User: How does a small helical binder engage a site where methionines and other nonpolar side chains lie across a beta sheet, with acidic residues nearby? The target is a DUF3224 domain-containing protein from Sphingomonadales.

Target sequence: MQTASGDFEVEMKPVSGEGEDPARMSIGKTFTGDLTGTSTGQMMMGGTEETGARVYVALETITGSLGGKDGSFIAAHRGTMSPKGQELSIIIVPDSGTGALAGITGTMEIDNVDGAHSYTVTYNLPE

Starting minibinder: RRNREKVTEEDLEEFAERLRRRYGDELAEIAEEVFEEYKDDPDFTLEDFKNYVWAEYIKRNFL

Modelled complex:
Amino acid sequence: MQTASGDFEVEMKPVSGEGEDPARMSIGKTFTGDLTGTSTGQMMMGGTEETGARVYVALETITGSLGGKDGSFIAAHRGTMSPKGQELSIIIVPDSGTGALAGITGTMEIDNVDGAHSYTVTYNLPE
Amino acid sequence: RRNREKVTEEDLEEFAERLRRRYGDELAEIAEEVFEEYKDDPDFTLEDFKNYVWAEYIKRNFL
Repeated sequence: MQTASGDFEVEMKPVSGEGEDPARMSIGKTFTGDLTGTSTGQMMMGGTEETGARVYVALETITGSLGGKDGSFIAAHRGTMSPKGQELSIIIVPDSGTGALAGITGTMEIDNVDGAHSYTVTYNLPE
Repeated sequence: RRNREKVTEEDLEEFAERLRRRYGDELAEIAEEVFEEYKDDPDFTLEDFKNYVWAEYIKRNFL
């Protein structure tokens, strides 16, 4: 099991289609550090106003170099928020790896400190 | 097709105050920023307002 860390920048825009539905947003990221590359994807969000519960889910395809290995993989997000707290889970979708990242499995953690977005990927590759 | 009312300053105050009470200052401040940015957009609805506020919070703190 290996770890990779670094920072990223994220851009986000409403998704076209029905046009005025802001419940889906497109995502683009630029990663630096042990993972160097970009991603594209979308999130969908919702919640219950009366209770303050919120959730988002997202899929993004990350393309680049991870620990010196070139390829791509899909990350799936689920984030929950309420007045009592928040939780984030990001997994690498099994069998989504390509190139030198074929067979990758793992998770990603994200931290936001002083406006800086950082990540830690914890992963395995077949030998 | 539109089935929504225009966002007012009263809507902003109510939503921002609730966000501040429930979650804290950051979400309330984001609500003020989103309102200022979109208040003159004729297609900007209350649903858009709330969703954009949460989308920005998620962008800053998650994604």

Model: It has to cover a greasy surface while accommodating polar groups that would otherwise face water. The starting binder lays its third helix across the sheet, while its first helix meets the target's Glu49, Glu50 and Pro83. All structures and binding effects here come from computation, not measurement.

User: What happens on changing the binder's arginine 22 to glutamine?

Model: The variant ranks higher than the start and becomes the running best. In the first helix, Gln22 keeps arginine's hydrogen bonds to the target backbone at Glu49 and Glu50, and its contact with Pro83. Binder Tyr23 gains a hydrogen bond to the backbone of target Met81, while binder Tyr57 loses one to Gln86. A shorter, neutral side chain may help its neighbor settle.

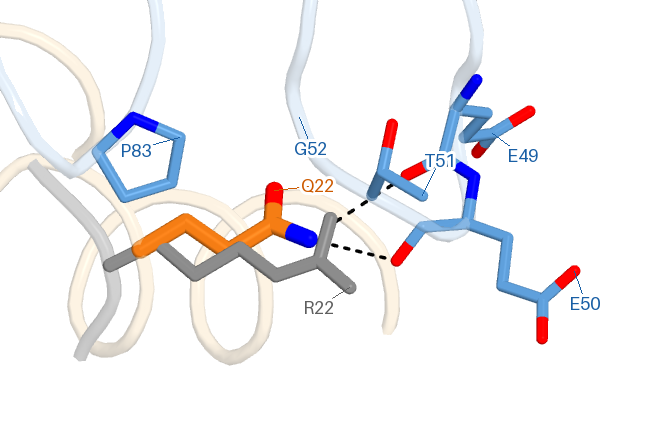
Arginine 22 to glutamine near target Glu49, Glu50 and Pro83, with the old side chain gray, the new one orange and target residues blue. Throughout, dashed lines are the polar contacts of just the one model drawn; the text goes by what most predictions agree on, which may be fewer bonds.

User: What about glutamine 22 to lysine, together with arginine 60 to asparagine?

Model: The pair comes out behind in the prediction. Lys22 still bonds to the target's Glu49 backbone but loses Glu50 and Pro83, and binder Arg18 loses its salt bridge to Glu49. In the third helix, the backbone of Asn60 bonds to target Asn112. The first-helix losses may be responsible, but the substitutions are not separated.

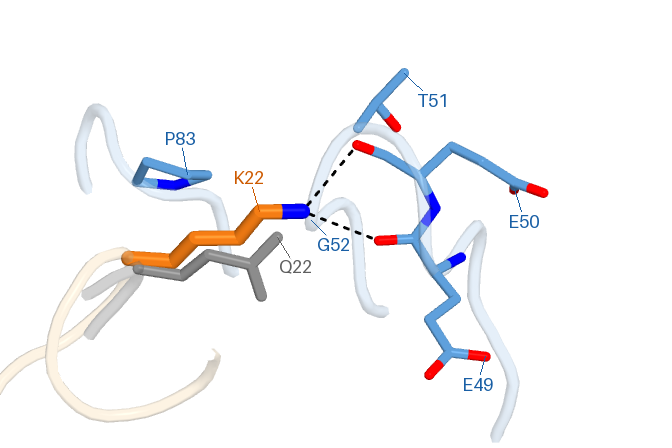
Glutamine 22 to lysine, with target Glu49, Glu50 and Pro83.

User: And arginine 18 to methionine?

Model: It is predicted to be neutral, so Arg18 stays. Methionine at this first-helix position still rests against target Glu49 but cannot form the salt bridge, suggesting that this charge pair adds little.

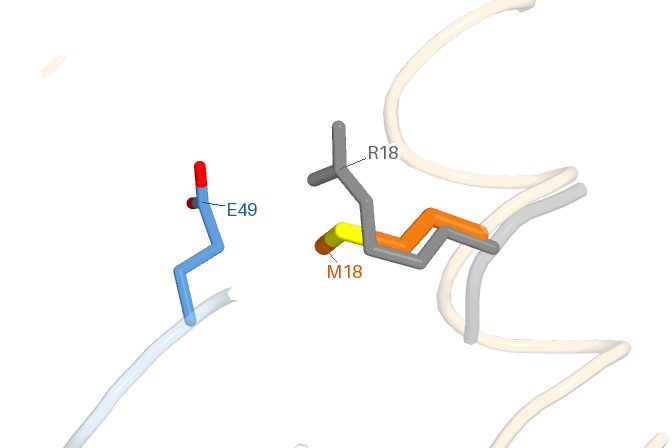
Arginine 18 to methionine, beside target Glu49.

User: How does lysine 50 to glutamate fare with phenylalanine 62 to tyrosine?

Model: This variant ranks lower than the running best. Both positions lie in the third helix. Glu50 replaces a salt bridge to target Glu49 with a close approach of negative charges. Tyr62 keeps phenylalanine's contacts with target Tyr56, Met81, Gln86 and Leu88, adding a hydrogen bond to Gln86. Repulsion is a plausible cost, but so is moving a hydroxyl into largely nonpolar surroundings.

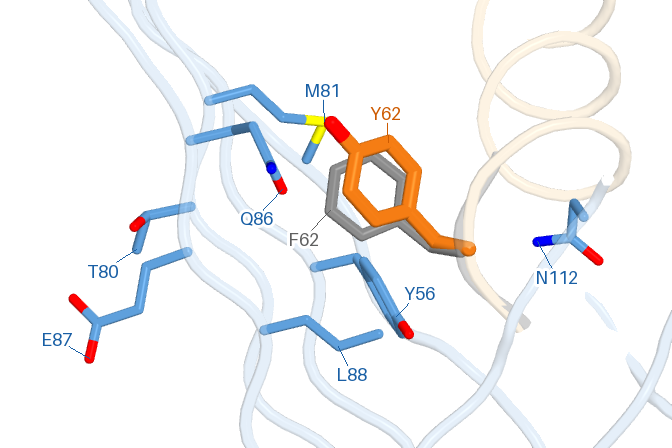
Phenylalanine 62 to tyrosine, among target Tyr56, Met81, Gln86 and Leu88.

User: What does tryptophan 54 to isoleucine do?

Model: The ranking is essentially unchanged, and Trp54 remains. Isoleucine in this third-helix position keeps the contact with target Arg54 and adds Met45, while binder Tyr23 loses its contact with target Pro83 and its bond to the Ser82 backbone. Gains and losses may cancel.

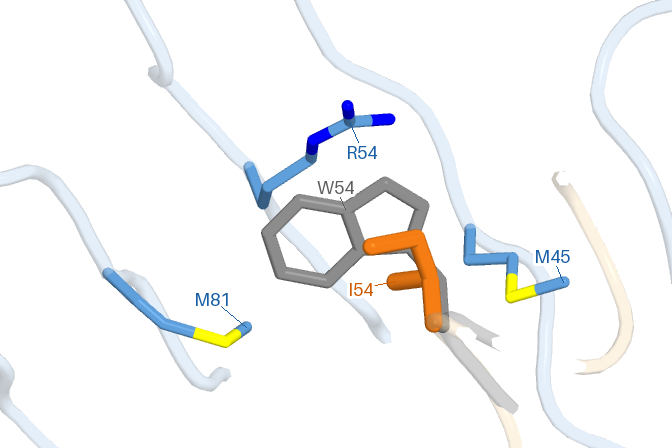
Tryptophan 54 to isoleucine, with target Met45, Arg54 and Met81.

User: And isoleucine 58 to methionine?

Model: That is predicted to be deleterious. Ile58 projects from the third helix onto target Met43, Met45, Tyr56 and Met81, whereas methionine retains only Met43 and Met81. Both are hydrophobic, so the difference probably lies in shape, with the branched side chain filling this space better than a flexible, linear one.

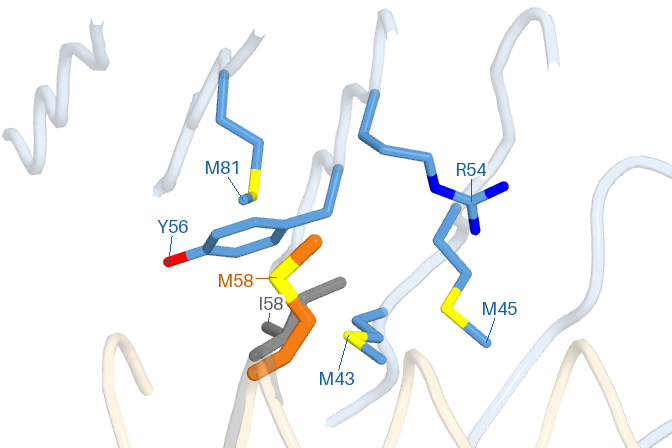
Isoleucine 58 to methionine, among target Met43, Met45, Tyr56 and Met81.

User: What about asparagine 51 to aspartate?

Model: It comes out about level and is not kept. Either side chain reaches from the third helix to target Ala23 and Met45. Their shapes are similar, and the added charge appears to be tolerated.

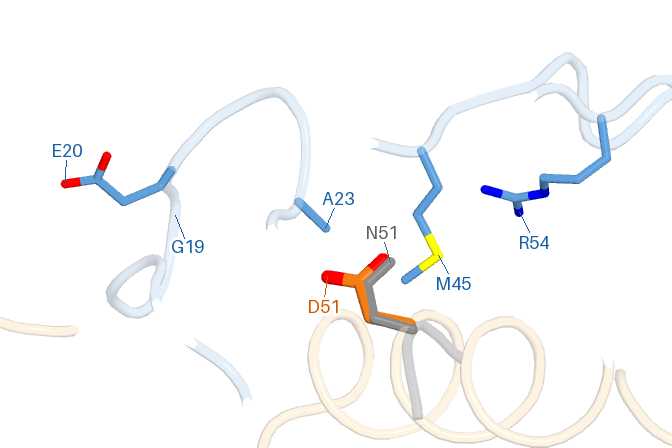
Asparagine 51 to aspartate, near target Ala23, Met45 and Arg54.

User: How does arginine 18 to glutamine compare?

Model: The prediction is roughly a tie, leaving the running best unchanged. Glutamine trades the salt bridge with target Glu49 for hydrogen bonds to that residue's side chain and backbone. As with methionine, the positive charge seems dispensable.

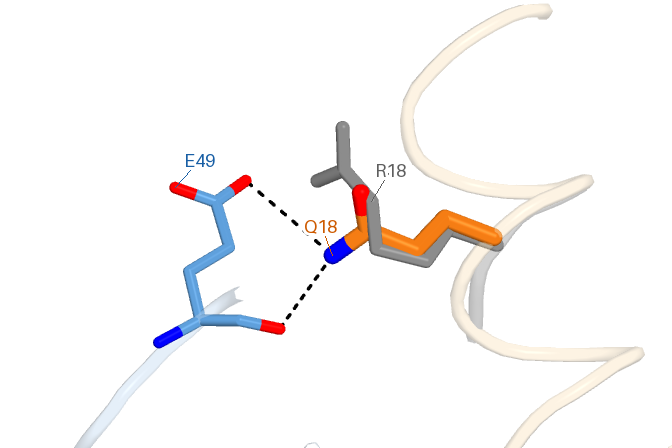
Arginine 18 to glutamine, beside target Glu49.

User: What follows from tyrosine 57 to leucine?

Model: The variant is predicted to bind worse. Leucine still touches target Met81 from the third helix, but neighboring Ile58 loses its own contact with that methionine. Binder Asn61 picks up Met81, and Phe15 picks up target Glu49, apparently without compensating. The aromatic ring may help organize the packing around Met81.

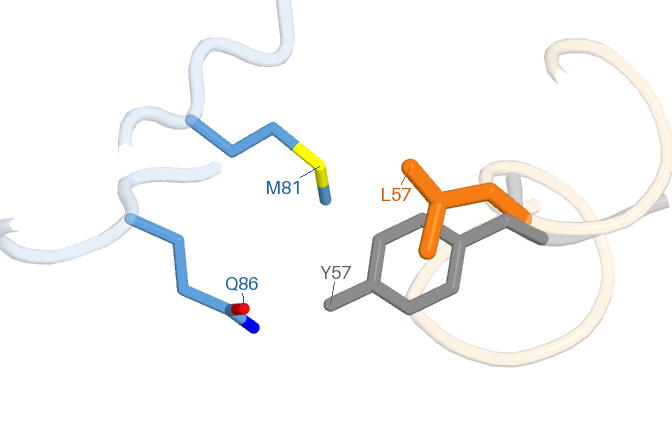
Tyrosine 57 to leucine, with target Met81 and Gln86.

User: And arginine 18 to histidine?

Model: It ranks about the same and is not adopted. Histidine lies against target Glu49 and bonds to its backbone, without the salt bridge. Methionine, glutamine and histidine all maintain some contact with Glu49, which may be all this position needs.

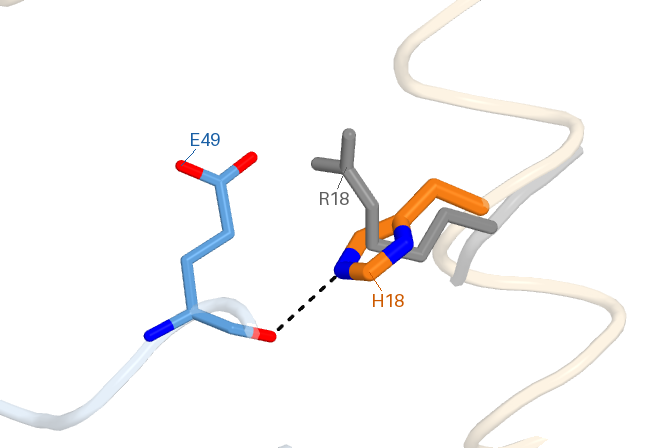
Arginine 18 to histidine, beside target Glu49.

User: What about leucine 63 to proline?

Model: This variant ranks far lower. Leu63, at the binder's C terminus just beyond the third helix, nestles against target Met12, Ile27 and Tyr56. Proline preserves the Tyr56 contact and the backbone hydrogen bond to target Lys29, but loses Met12 and Ile27. Its compact ring probably cannot reach across this hydrophobic patch, and it also constrains the backbone.

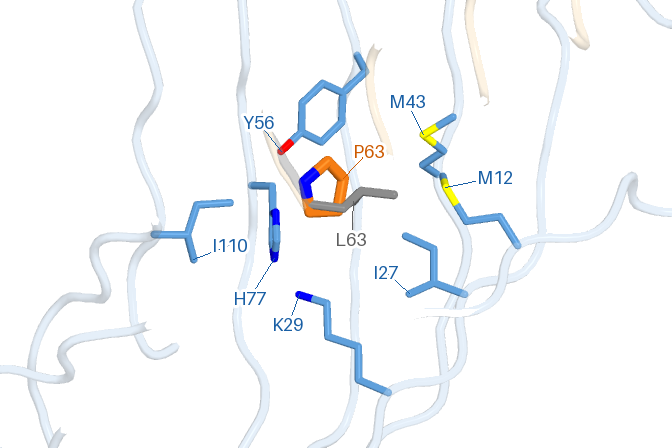
Leucine 63 to proline, with target Met12, Ile27, Lys29 and Tyr56.

User: How do asparagine 51 to tyrosine and lysine 59 to leucine do together?

Model: The combination is inferior by the score. Tyr51 adds contact with target Met25 and hydrogen bonds to the backbone of Ala23 and Arg24. Farther along the third helix, Leu59 keeps lysine's contacts with target Val10 and Met12, and its backbone bonds to His117. Binder Ala55 loses target Met45, but the contacts do not clearly explain the decline or assign it to either substitution.

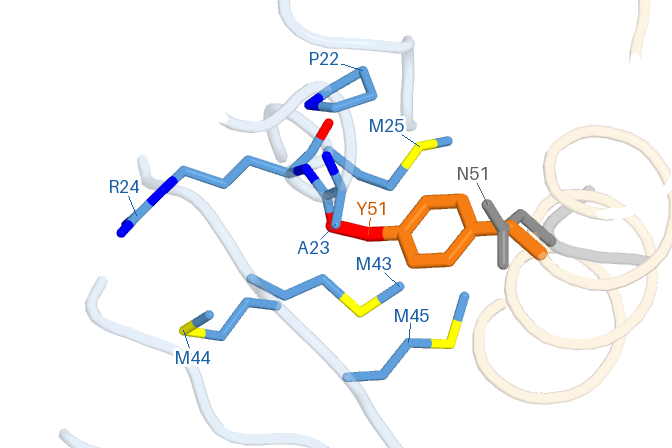
Asparagine 51 to tyrosine, with target Ala23, Arg24, Met25 and Met45.

User: What does glutamate 47 to aspartate change?

Model: It is predicted to be neutral and is not retained. Glu47, early in the third helix, sits against the similarly charged target Glu20. The shorter aspartate touches Gly19 in the same loop instead, with no evident benefit.

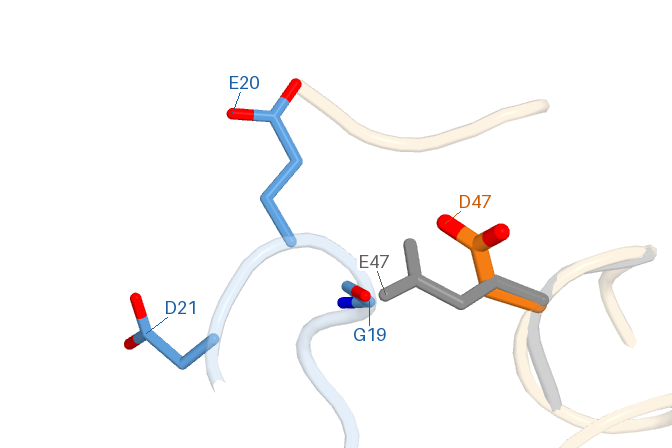
Glutamate 47 to aspartate, beside target Gly19, Glu20 and Asp21.

User: And glutamate 47 to asparagine?

Model: Again the rank hardly moves, so the running best stands. Asparagine removes the charge and bonds to the backbone of target Gly19. Relieving the apparent repulsion with Glu20 seems insufficient to improve predicted binding.

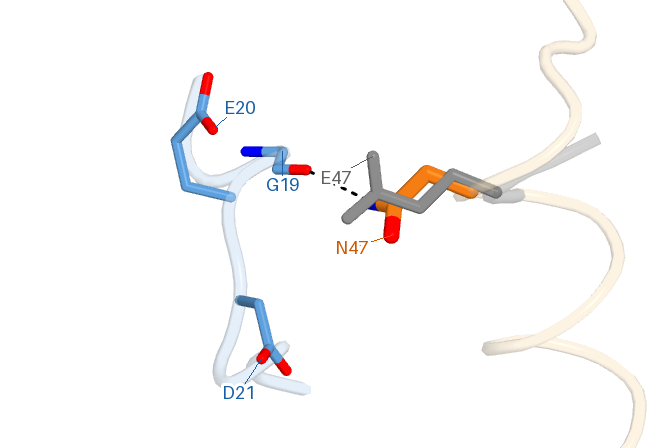
Glutamate 47 to asparagine, beside target Gly19, Glu20 and Asp21.

User: What about arginine 60 to methionine?

Model: The variant is predicted to bind about equally well, and Arg60 stays. Both residues only graze target Asn112 and His117, so this side chain probably contributes little.

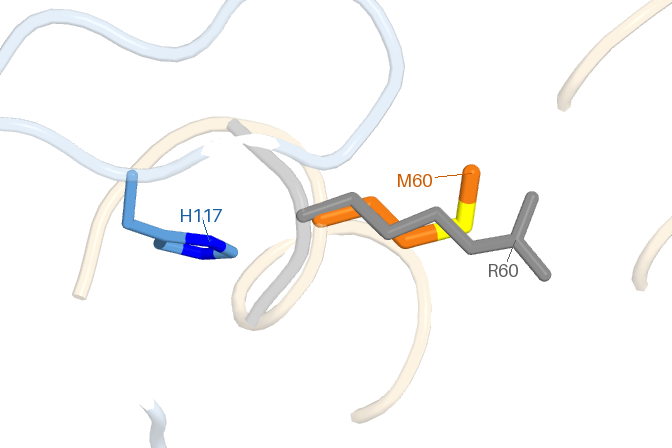
Arginine 60 to methionine, near target His117.

User: How does phenylalanine 15 to arginine fare?

Model: It comes out behind in the prediction. Phe15 in the first helix scarcely reaches target Glu49, whereas arginine forms a salt bridge with it. However, binder Gln22 loses its bond to the Glu49 backbone and its contact with target Pro83. The new charge pair may disturb a more useful arrangement.

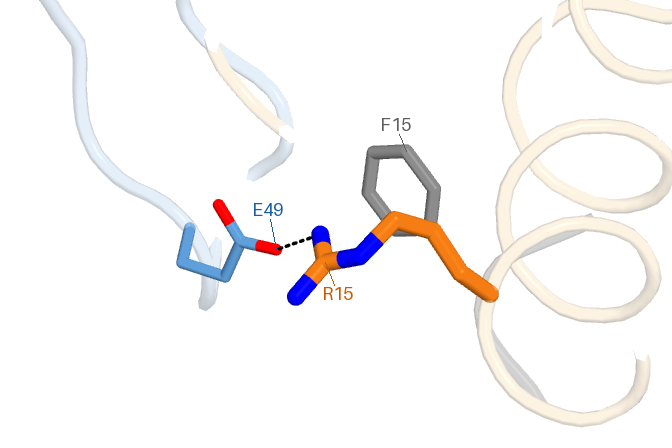
Phenylalanine 15 to arginine, beside target Glu49.

User: And phenylalanine 62 to methionine?

Model: This substitution is predicted to be beneficial and joins Gln22 in the running best. Met62 keeps the ring's contacts with target Tyr56, Met81, Gln86 and Leu88 and also reaches Gly79. The backbone of binder Asn61 gains a bond to Gln86, and Leu63 exchanges target Met12 for Met43. A flexible chain may fit the space over the glycine better than a rigid ring.

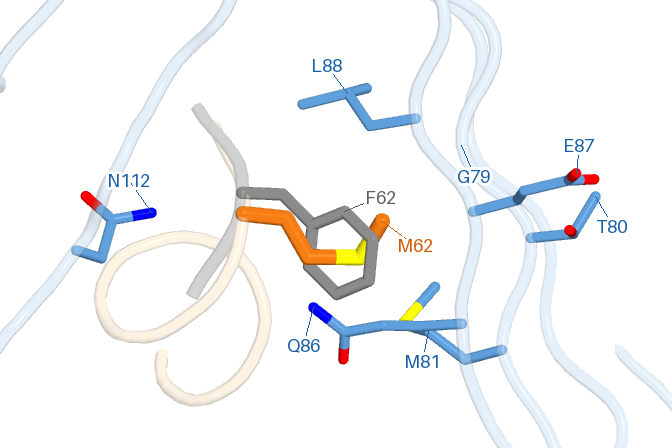
Phenylalanine 62 to methionine, among target Gly79, Met81, Gln86 and Leu88.

User: What about aspartate 43 to lysine with glutamate 47 to leucine?

Model: The pair ranks higher, and both are carried forward. Where Glu47 only brushes the target loop in the Met62 design, Leu47 lies against Gly19, Glu20 and Asp21. Binder Arg4 and Asp48 gain hydrogen bonds to the Gly19 backbone, and Asn51 to that of Glu20. Position 43, in a binder loop, has no persistent target contact before or after. Leucine may seat the target loop in a way aspartate and asparagine do not, but Lys43 could also help by making the binder less negative, so neither earns sole credit.

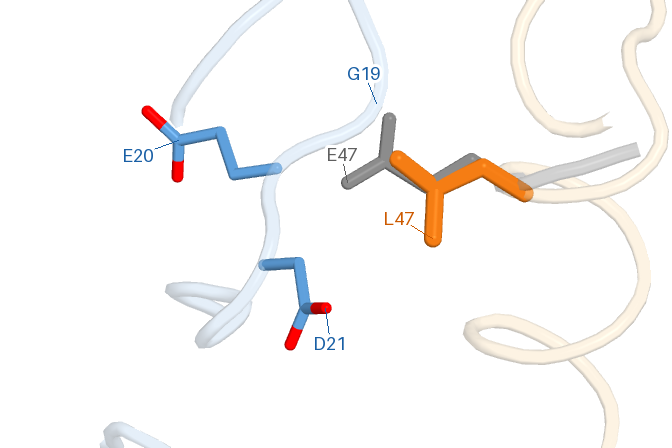
Glutamate 47 to leucine, beside target Gly19, Glu20 and Asp21.

User: Which design is best overall?

Model: The one carrying Gln22, Lys43, Leu47 and Met62. It ranks far higher than the start, and its interface is predicted with confidence.

Final sequence: RRNREKVTEEDLEEFAERLRRQYGDELAEIAEEVFEEYKDDPKFTLLDFKNYVWAEYIKRNML

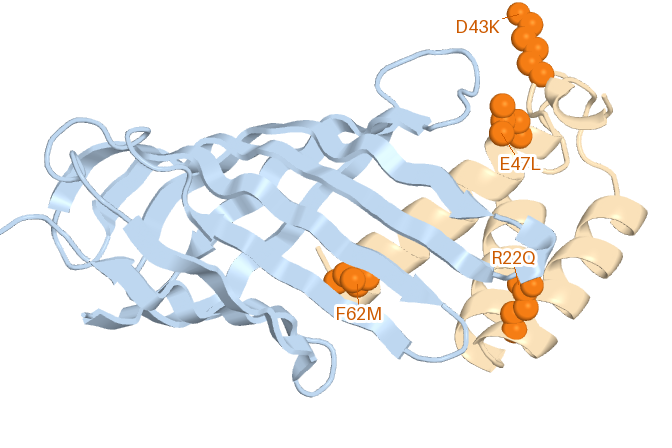
The whole final complex, with the target pale blue, the binder pale orange and side chains that differ from the start as orange spheres.

User: What does this target want from a binder?

Model: The predictions favor a closely fitted hydrophobic face along the binder's third helix and tail. That means an aromatic Tyr57 against target Met81, a branched Ile58 among the methionines, a flexible Met62 near target Gly79, and Leu63 reaching target Met12 and Ile27. At the edges, they favor neutral Gln22 bonding to the target backbone and, as a pair, Lys43 with Leu47, the leucine resting on the acidic loop. Binder positions 18, 54 and 60 tolerate the replacements tried.

They argue most strongly against proline at 63, and also against methionine at 58, leucine at 57 and arginine at 15. Lys22 with Asn60, Glu50 with Tyr62, and Tyr51 with Leu59 are disfavored as pairs. Overall, the predictions favor well-fitted nonpolar side chains and preserved first-helix bonds to the target backbone over additional salt bridges.